The target is a response regulator from Pedobacter.

Target sequence: MPKHISSTPKIFILDDDHDILNSLTELFKSENFRVSSATDACNLYERLDEFGPDLLLLDVVLKVDNGNRICEELKADSRYSHIPIILMSAIYNFHRQTSSSPVFADDYIDKPFSNDEILEKVLTLLRQD

Starting binder sequence: SKDFRYFQLAYYQKQFKDFSKFAKEADKKSGDSERDREERRWRELIISAFERSVEIIKEMIAQ

A model of the two together, with the target as the first chain:
Amino acid sequence: MPKHISSTPKIFILDDDHDILNSLTELFKSENFRVSSATDACNLYERLDEFGPDLLLLDVVLKVDNGNRICEELKADSRYSHIPIILMSAIYNFHRQTSSSPVFADDYIDKPFSNDEILEKVLTLLRQD
Amino acid sequence: SKDFRYFQLAYYQKQFKDFSKFAKEADKKSGDSERDREERRWRELIISAFERSVEIIKEMIAQ
Repeated sequence: MPKHISSTPKIFILDDDHDILNSLTELFKSENFRVSSATDACNLYERLDEFGPDLLLLDVVLKVDNGNRICEELKADSRYSHIPIILMSAIYNFHRQTSSSPVFADDYIDKPFSNDEILEKVLTLLRQD
Repeated sequence: SKDFRYFQLAYYQKQFKDFSKFAKEADKKSGDSERDREERRWRELIISAFERSVEIIKEMIAQ
């Protein structure tokens, strides 16, 4: 059944909450992921090019950045459009509350969430081969 | 569960408080550029969304 055991899955996490980053980093490392993380979008494309993630966890509410806009930009750029993105938000159904067009991420999760909840969503998207 | 909803409420209330404090400080430093105006609109949107989220969770707890 499983086909791709030759490489360790890589996850990039963008969230300005250090406690969230530390908790997710420990979770995914314990699940044999390589993890890279950032608290802002400074040099984001350079970091993505260097790390080459298989999946991106992206916070919608970043202090000086708009996570929805970042998601739109990544999906519109052929270099990154194939990376699955999960949008995380501390705002109930934020992607459906705004008057702007919905952002097309691969999945969404409301904060706070359990380790099992986020891990299941990540593994589901990575299993889509 | 009710325990999760109370935890969720406390989390949203803290996020709302922390972001509101950040927004007040950011508004003091904000100028009149198009980027500054867009950033202010984004902060206002987020504050309103936090308020709605808190109210929604309170209603779920009351049921």

All structures and binding effects described here come from computation, not from measurement.

## Mutant 1

Changing W to T at position 42, L to I at 45 and I to L at 56 is predicted to reduce affinity sharply. In the starting design these residues, all on the binder's second helix, lie against the target: W42 on N66 and F94, L45 on T98, and I56 on Y92. The mutant has no reliable modelled pose. Trading a broad indole for a small threonine is the most drastic change and a plausible cause. The starting design remains the current lead.

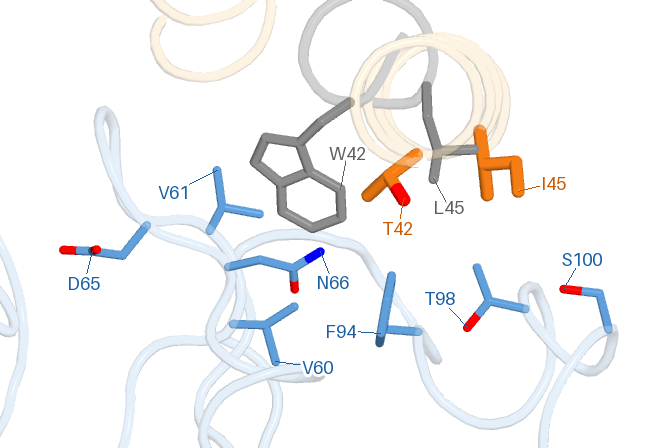
Binder changes W42T and L45I near target N66, F94 and T98, with old side chains gray, new ones orange and target residues blue. These views use one predicted model apiece and draw its polar contacts as dashes; the discussion ignores those that don't recur across predictions.

## Mutant 2

The changes are I to V at position 46, R to N at 52 and M to K at 60. The predicted hold on the target is neither tighter nor looser. The shorter V46 keeps target V61 but gives up I91 and F94, while N52 hydrogen-bonds to target Q97, which arginine only grazed. K60 rests on target Y92 as methionine did, and binder Q8 loses target P112. Gains and losses may cancel, and nothing is kept.

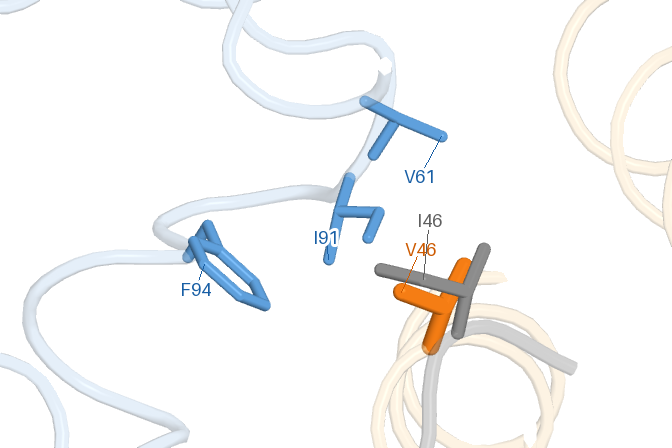
Binder change I46V beside target V61, I91 and F94.

## Mutant 3

With F to R at position 4, L to F at 45 and R to E at 52, the modelled interaction is preserved. On the first helix, R4 loses a faint contact with target P112. F45 takes over leucine's contact with target T98, E52 only brushes target Q97, and binder I46 slips off target F94. These positions seem tolerant, but the current lead stays.

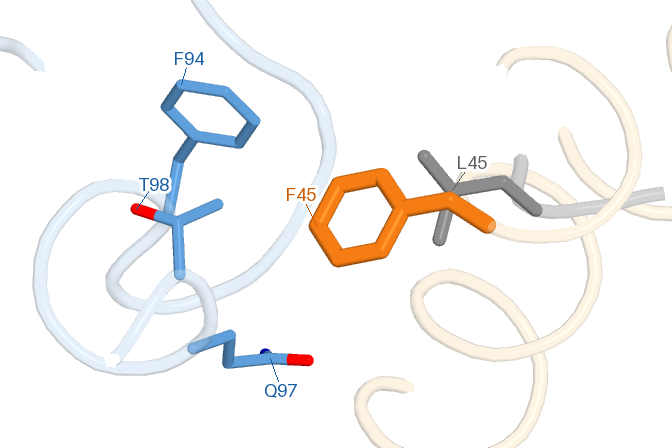
Binder change L45F near target F94, Q97 and T98.

## Mutant 4

Against the current lead, F to W at position 19, E to A at 38 and F to Y at 50 lower predicted affinity. In the lead, F19 covers target V61, E38 forms a salt bridge with target R69, and F50 sits on target A90 and I91. No dependable pose emerges for the mutant. Losing the charge pair or crowding the nonpolar contacts could each be responsible, and the changes are dropped.

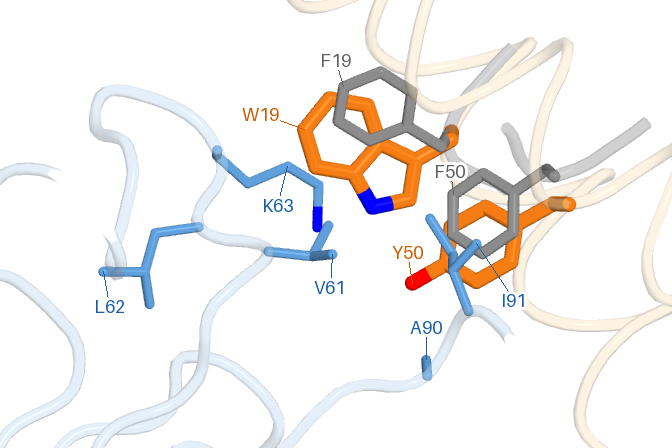
Binder changes F50Y and F19W near target V61, A90 and I91.

## Mutant 5

Changing Y to F at position 11, F to R at 19 and R to Q at 52 is computed to reduce affinity. The lead's Y11 lies across target A90, K111 and P112, whereas R52 hardly reaches target Q97. The mutant's pose is uncertain, so its contacts offer no explanation, though a charged arginine seems a poor replacement for the ring on target V61. The lead is unchanged.

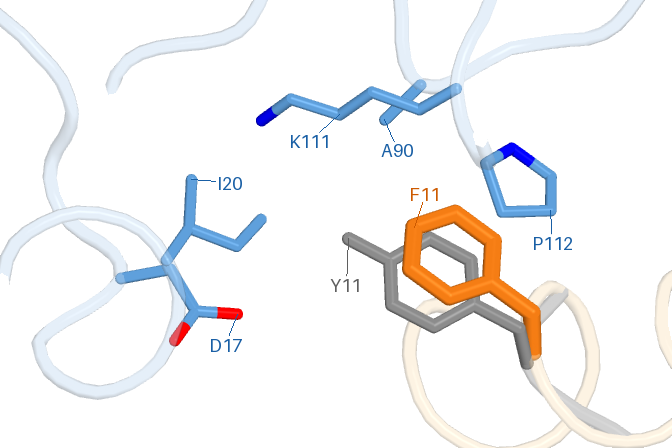
Binder change Y11F near target A90, K111 and P112.

## Mutant 6

Here the changes are I to V at position 46, A to L at 49 and V to I at 54. The predicted hold is tighter. L49 keeps alanine's contacts with target I91 and F94 and extends to Q97 and T98. V46 again touches only target V61, and position 54 makes no lasting contact before or after. Leucine probably fills space that alanine left open, though it is not tested alone. This mutant becomes the current lead.

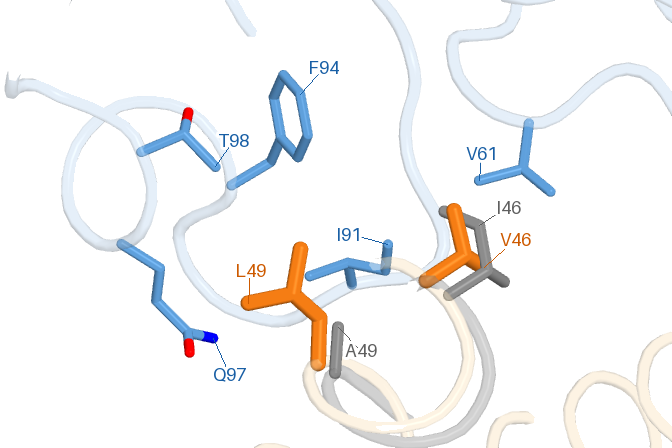
Binder changes A49L and I46V among target V61, I91, F94, Q97 and T98.

## Mutant 7

With V to F at position 46, F to P at 50 and I to L at 57, the modelled interaction is greatly weakened. The original residues contact target V61, the A90 and I91 pair, and Y92, respectively, but the mutant cannot be placed with confidence. Proline lacks a backbone NH and may distort the second helix, while phenylalanine may be too bulky at 46. None is carried forward.

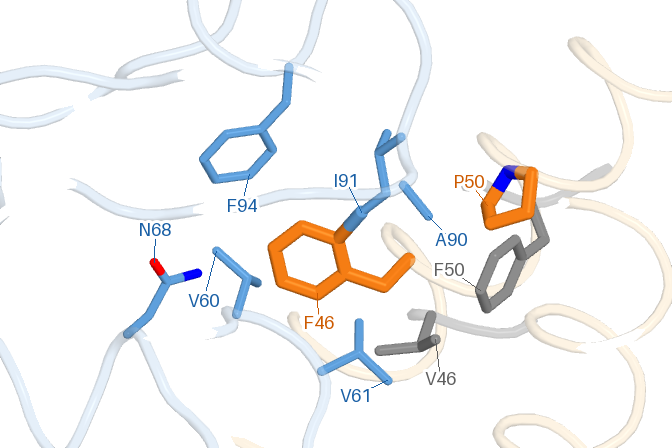
Binder changes V46F and F50P near target V61, A90 and I91.

## Mutant 8

Relative to the current lead, F to Y at both positions 19 and 22, with F to M at 50, raises predicted affinity. Y19 still covers target V61. Y22 stays against target K63 and, though it loses V64, adds a hydrogen bond to the K63 backbone. Loops often expose backbone groups that a tyrosine hydroxyl can reach. That bond may outweigh the losses: M50 only skims target V61, A90 and I91, and binder Q8 eases off target P112. All three changes enter the lead.

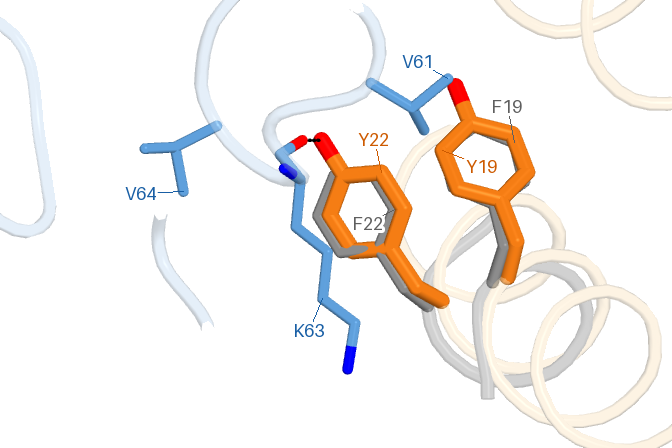
Binder changes F22Y and F19Y beside target V61, K63 and V64.

## Mutant 9

Changing Y to F at position 12, Y to F at 22 and S to D at 53 is predicted to cut affinity steeply. Both phenylalanines keep their packing, but without hydroxyls they lose the hydrogen bonds to the target backbone at K111 and K63. D53 retains serine's bond to the target Y92 backbone but not the one to Q97. Binder Q15 also leaves target A90, and binder I56 and I57 leave Y92. Packing alone apparently cannot replace these polar links, and the lead stands.

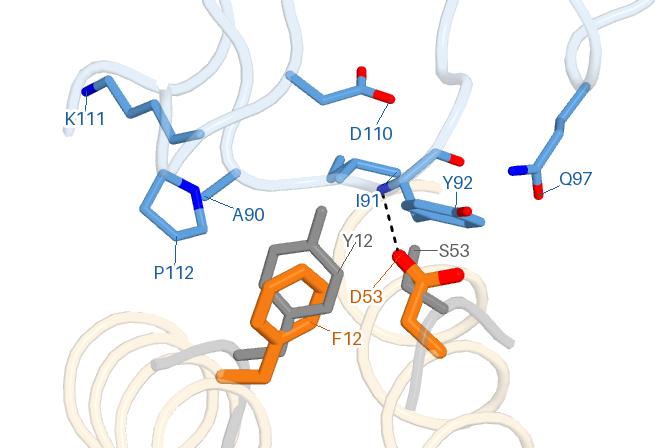
Binder changes Y12F and S53D near target A90, Y92, Q97 and K111.

## Mutant 10

The changes are Y to M at position 11, V to Y at 46 and S to H at 53. The predicted hold is much looser, and no trustworthy pose is found. The ring that lay on target K111 and P112 is gone, and larger residues replace the valine on target V61 and the serine bonded to target Y92 and Q97. Histidine may not fit where serine approaches the backbone so closely. The mutant is set aside.

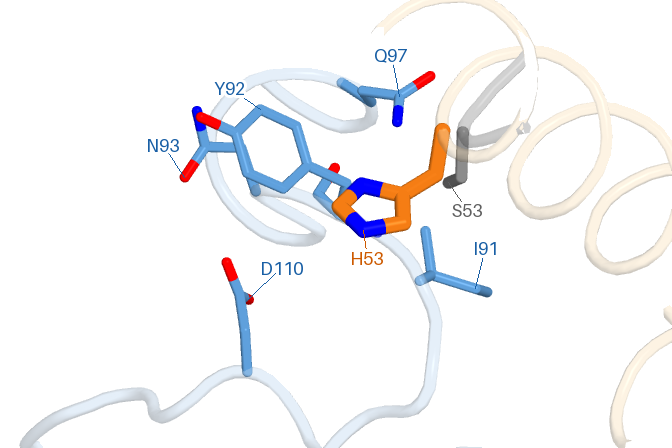
Binder change S53H, laid onto the earlier design's pose, near target Y92 and Q97.

## Mutant 11

With Y to W at position 12, R to L at 35 and S to L at 53, the computed interaction is far weaker. Removing R35 should ease repulsion from target R69. However, leucine cannot make serine's side-chain hydrogen bonds around target Y92 and Q97, and W12 enlarges a residue fitted against target A90, Y92 and K111. With no reliable pose, these remain inferences. The lead is retained.

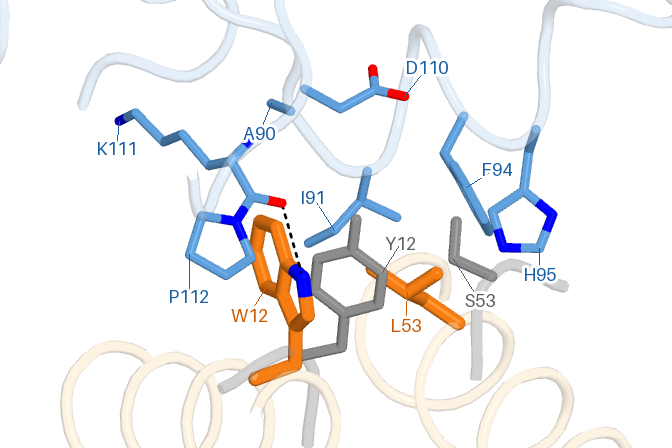
Binder changes Y12W and S53L near target A90, I91 and K111.

## Mutant 12

Compared with the current lead, F to Y at position 4, F to L at 7 and M to Q at 60 lower predicted affinity. Y4 turns a faint touch into a hydrogen bond with the target P112 backbone, and Q60 swaps packing on target Y92 for a hydrogen bond. But L7 no longer holds P112, and binder R52 loses target Q97. Aromatic rings stack well on proline, so the new bonds may not repay the loss of F7. These changes are discarded.

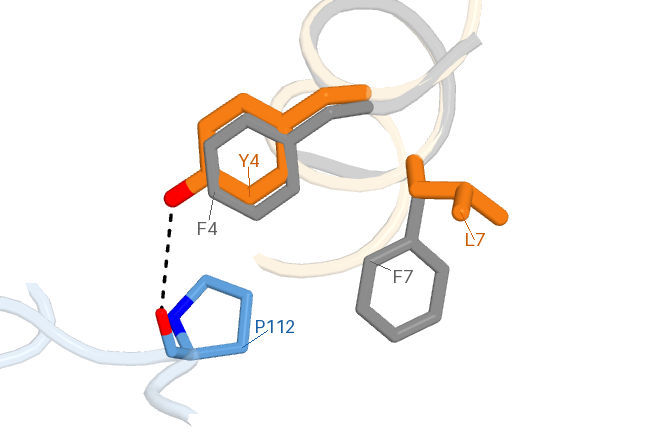
Binder changes F4Y and F7L beside target P112.

## Mutant 13

Changing Y to W at position 12, I to F at 56 and M to W at 60 brings a large predicted drop in affinity. W12 reproduces tyrosine's contacts, including the bond to the target K111 backbone, and F56 stays on target Y92. Yet W60 and binder I57 both lose Y92, and binder R52 loses target Q97. So many large rings may pack awkwardly around Y92. The lead stays.

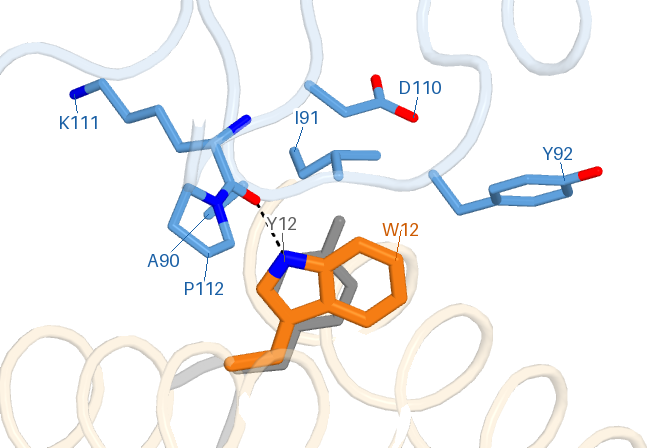
Binder change Y12W near target A90, Y92 and K111.

## Mutant 14

This mutant changes Y to W at position 19, R to E at 35 and V to Y at 46. Its predicted hold is much looser. W19 keeps target V61, E35 removes the like charge near target R69, and binder Q8 regains target P112. Y46 spreads from V61 to target V60, I91 and N66, hydrogen-bonding to N66. However, binder W42 loses target V60 and F94. A ring at 46 may displace this neighbor, consistent with the setbacks in mutants 7 and 10. Nothing is adopted.

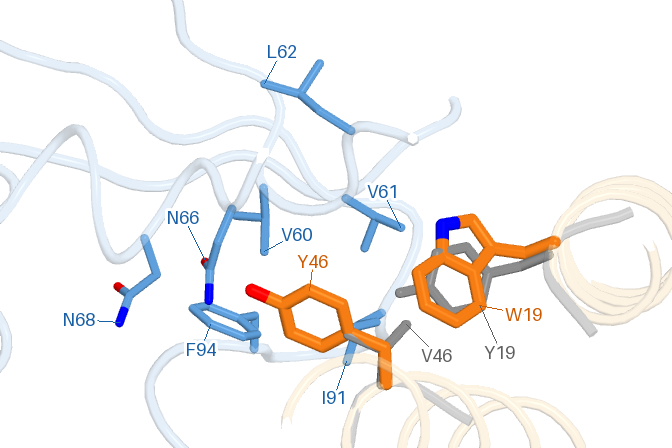
Binder changes V46Y and Y19W near target V60, V61, N66, I91 and F94.

## Mutant 15

With F to L at position 4, Q to N at 8 and Y to W at 11, the modelled interaction is weakened. N8 sits more firmly on target P112, W11 adds target A90 to tyrosine's contacts, and binder Y12 gains target I91. Meanwhile L4 loses its faint touch on P112, and binder F7 comes away from it too. As in mutant 12, losing F7's contact may be the cost. The lead is unchanged.

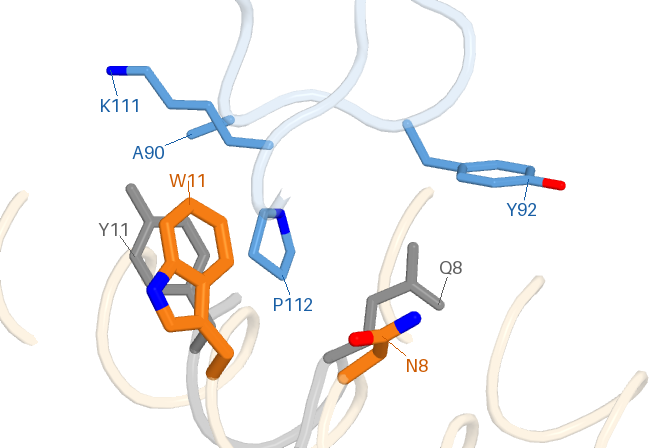
Binder changes Y11W and Q8N near target A90, K111 and P112.

## Mutant 16

With the current lead as baseline, Y to E at position 19, Y to M at 22 and M to Q at 60 lower predicted affinity. E19 scarcely meets the nonpolar target V61, and M22 touches target K63 without bonding to its backbone. Q60 again hydrogen-bonds to target Y92, and binder Y11 gains target A90, but these gains apparently cannot replace the tyrosines. The changes are not kept.

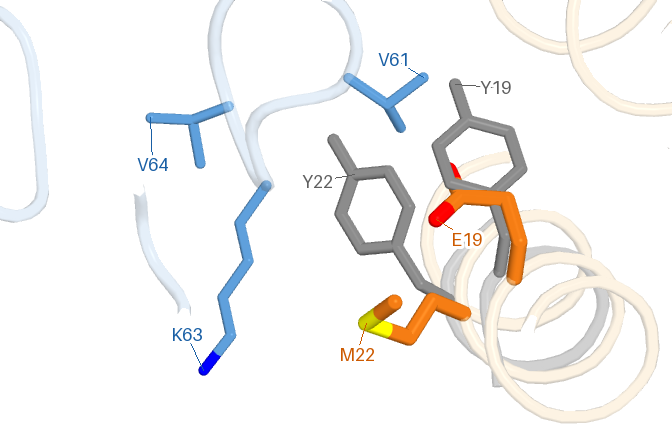
Binder changes Y22M and Y19E beside target V61, K63 and V64.

## Mutant 17

Changing R to N at position 5, Q to M at 8 and Y to K at 11 is computed to reduce affinity severely, leaving the pose unresolved. In the lead, R5 and Q8 only graze target Y92, with Q8 also brushing P112. Position 11 is the likelier cause, since lysine removes the ring from target K111 and P112 and may repel K111. The lead stands.

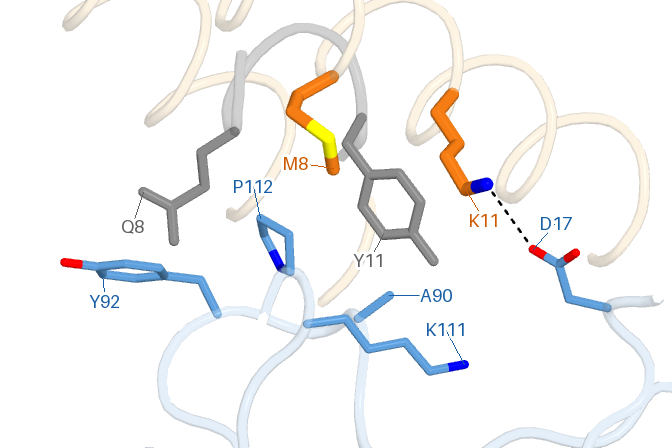
Binder changes Y11K and Q8M near target Y92, K111 and P112.

## Mutant 18

The changes are Q to E at position 15, R to N at 52 and M to I at 60. The predicted hold is tighter. N52 adds a hydrogen bond to its packing on target Q97, while binder Q8 and Y11 pick up target P112 and A90. E15 stays on A90 but brings a like charge near target D17, and I60 makes only slight contact with target Y92. N52 also appeared in the neutral mutant 2, so the contacts only partly explain the gain. This mutant becomes the current lead.

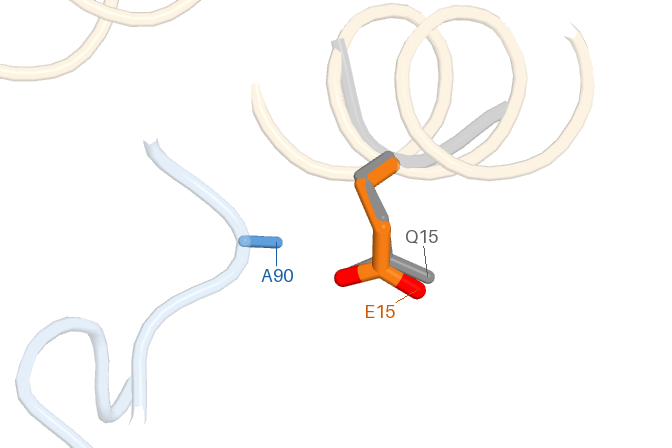
Binder change Q15E beside target A90.

## What the predictions favor

The best design combines the changes of mutants 6, 8 and 18. It has a confidently modelled interface and is predicted to bind far better than the start.

Final binder sequence: SKDFRYFQLAYYQKEFKDYSKYAKEADKKSGDSERDREERRWRELVISLMENSIEIIKEIIAQ

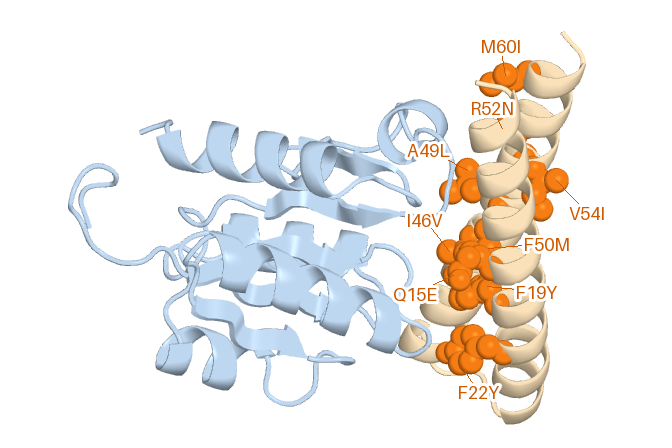
The final complex, with the target pale blue, the binder pale orange and side chains that differ from the start as orange spheres.

Because changes were always made in groups, preferences at single positions are inferences. On the binder's first helix, the predictions favor aromatic residues along the target's loops: F7 on P112, Y11 across A90, K111 and P112, and Y19 on V61. Tyrosines at 12 and 22 both pack and hydrogen-bond to the target backbone, at K111 and K63.

On the second helix, they favor E38 paired with target R69, a broad W42 on target V60, N66 and F94, and a compact valine or isoleucine at 46. Leucine at 49 fills the space by target I91, F94, Q97 and T98. Small polar residues, N52 and S53, supply hydrogen bonds to target Q97 and, from S53, the Y92 backbone, while I56 and I57 rest on Y92.

The predictions argue against charge at 19, rings at 46, proline within the helix, replacing Y11 or S53, and crowding target Y92 with large aromatics. Added contacts seem to help little when they displace F7 or W42.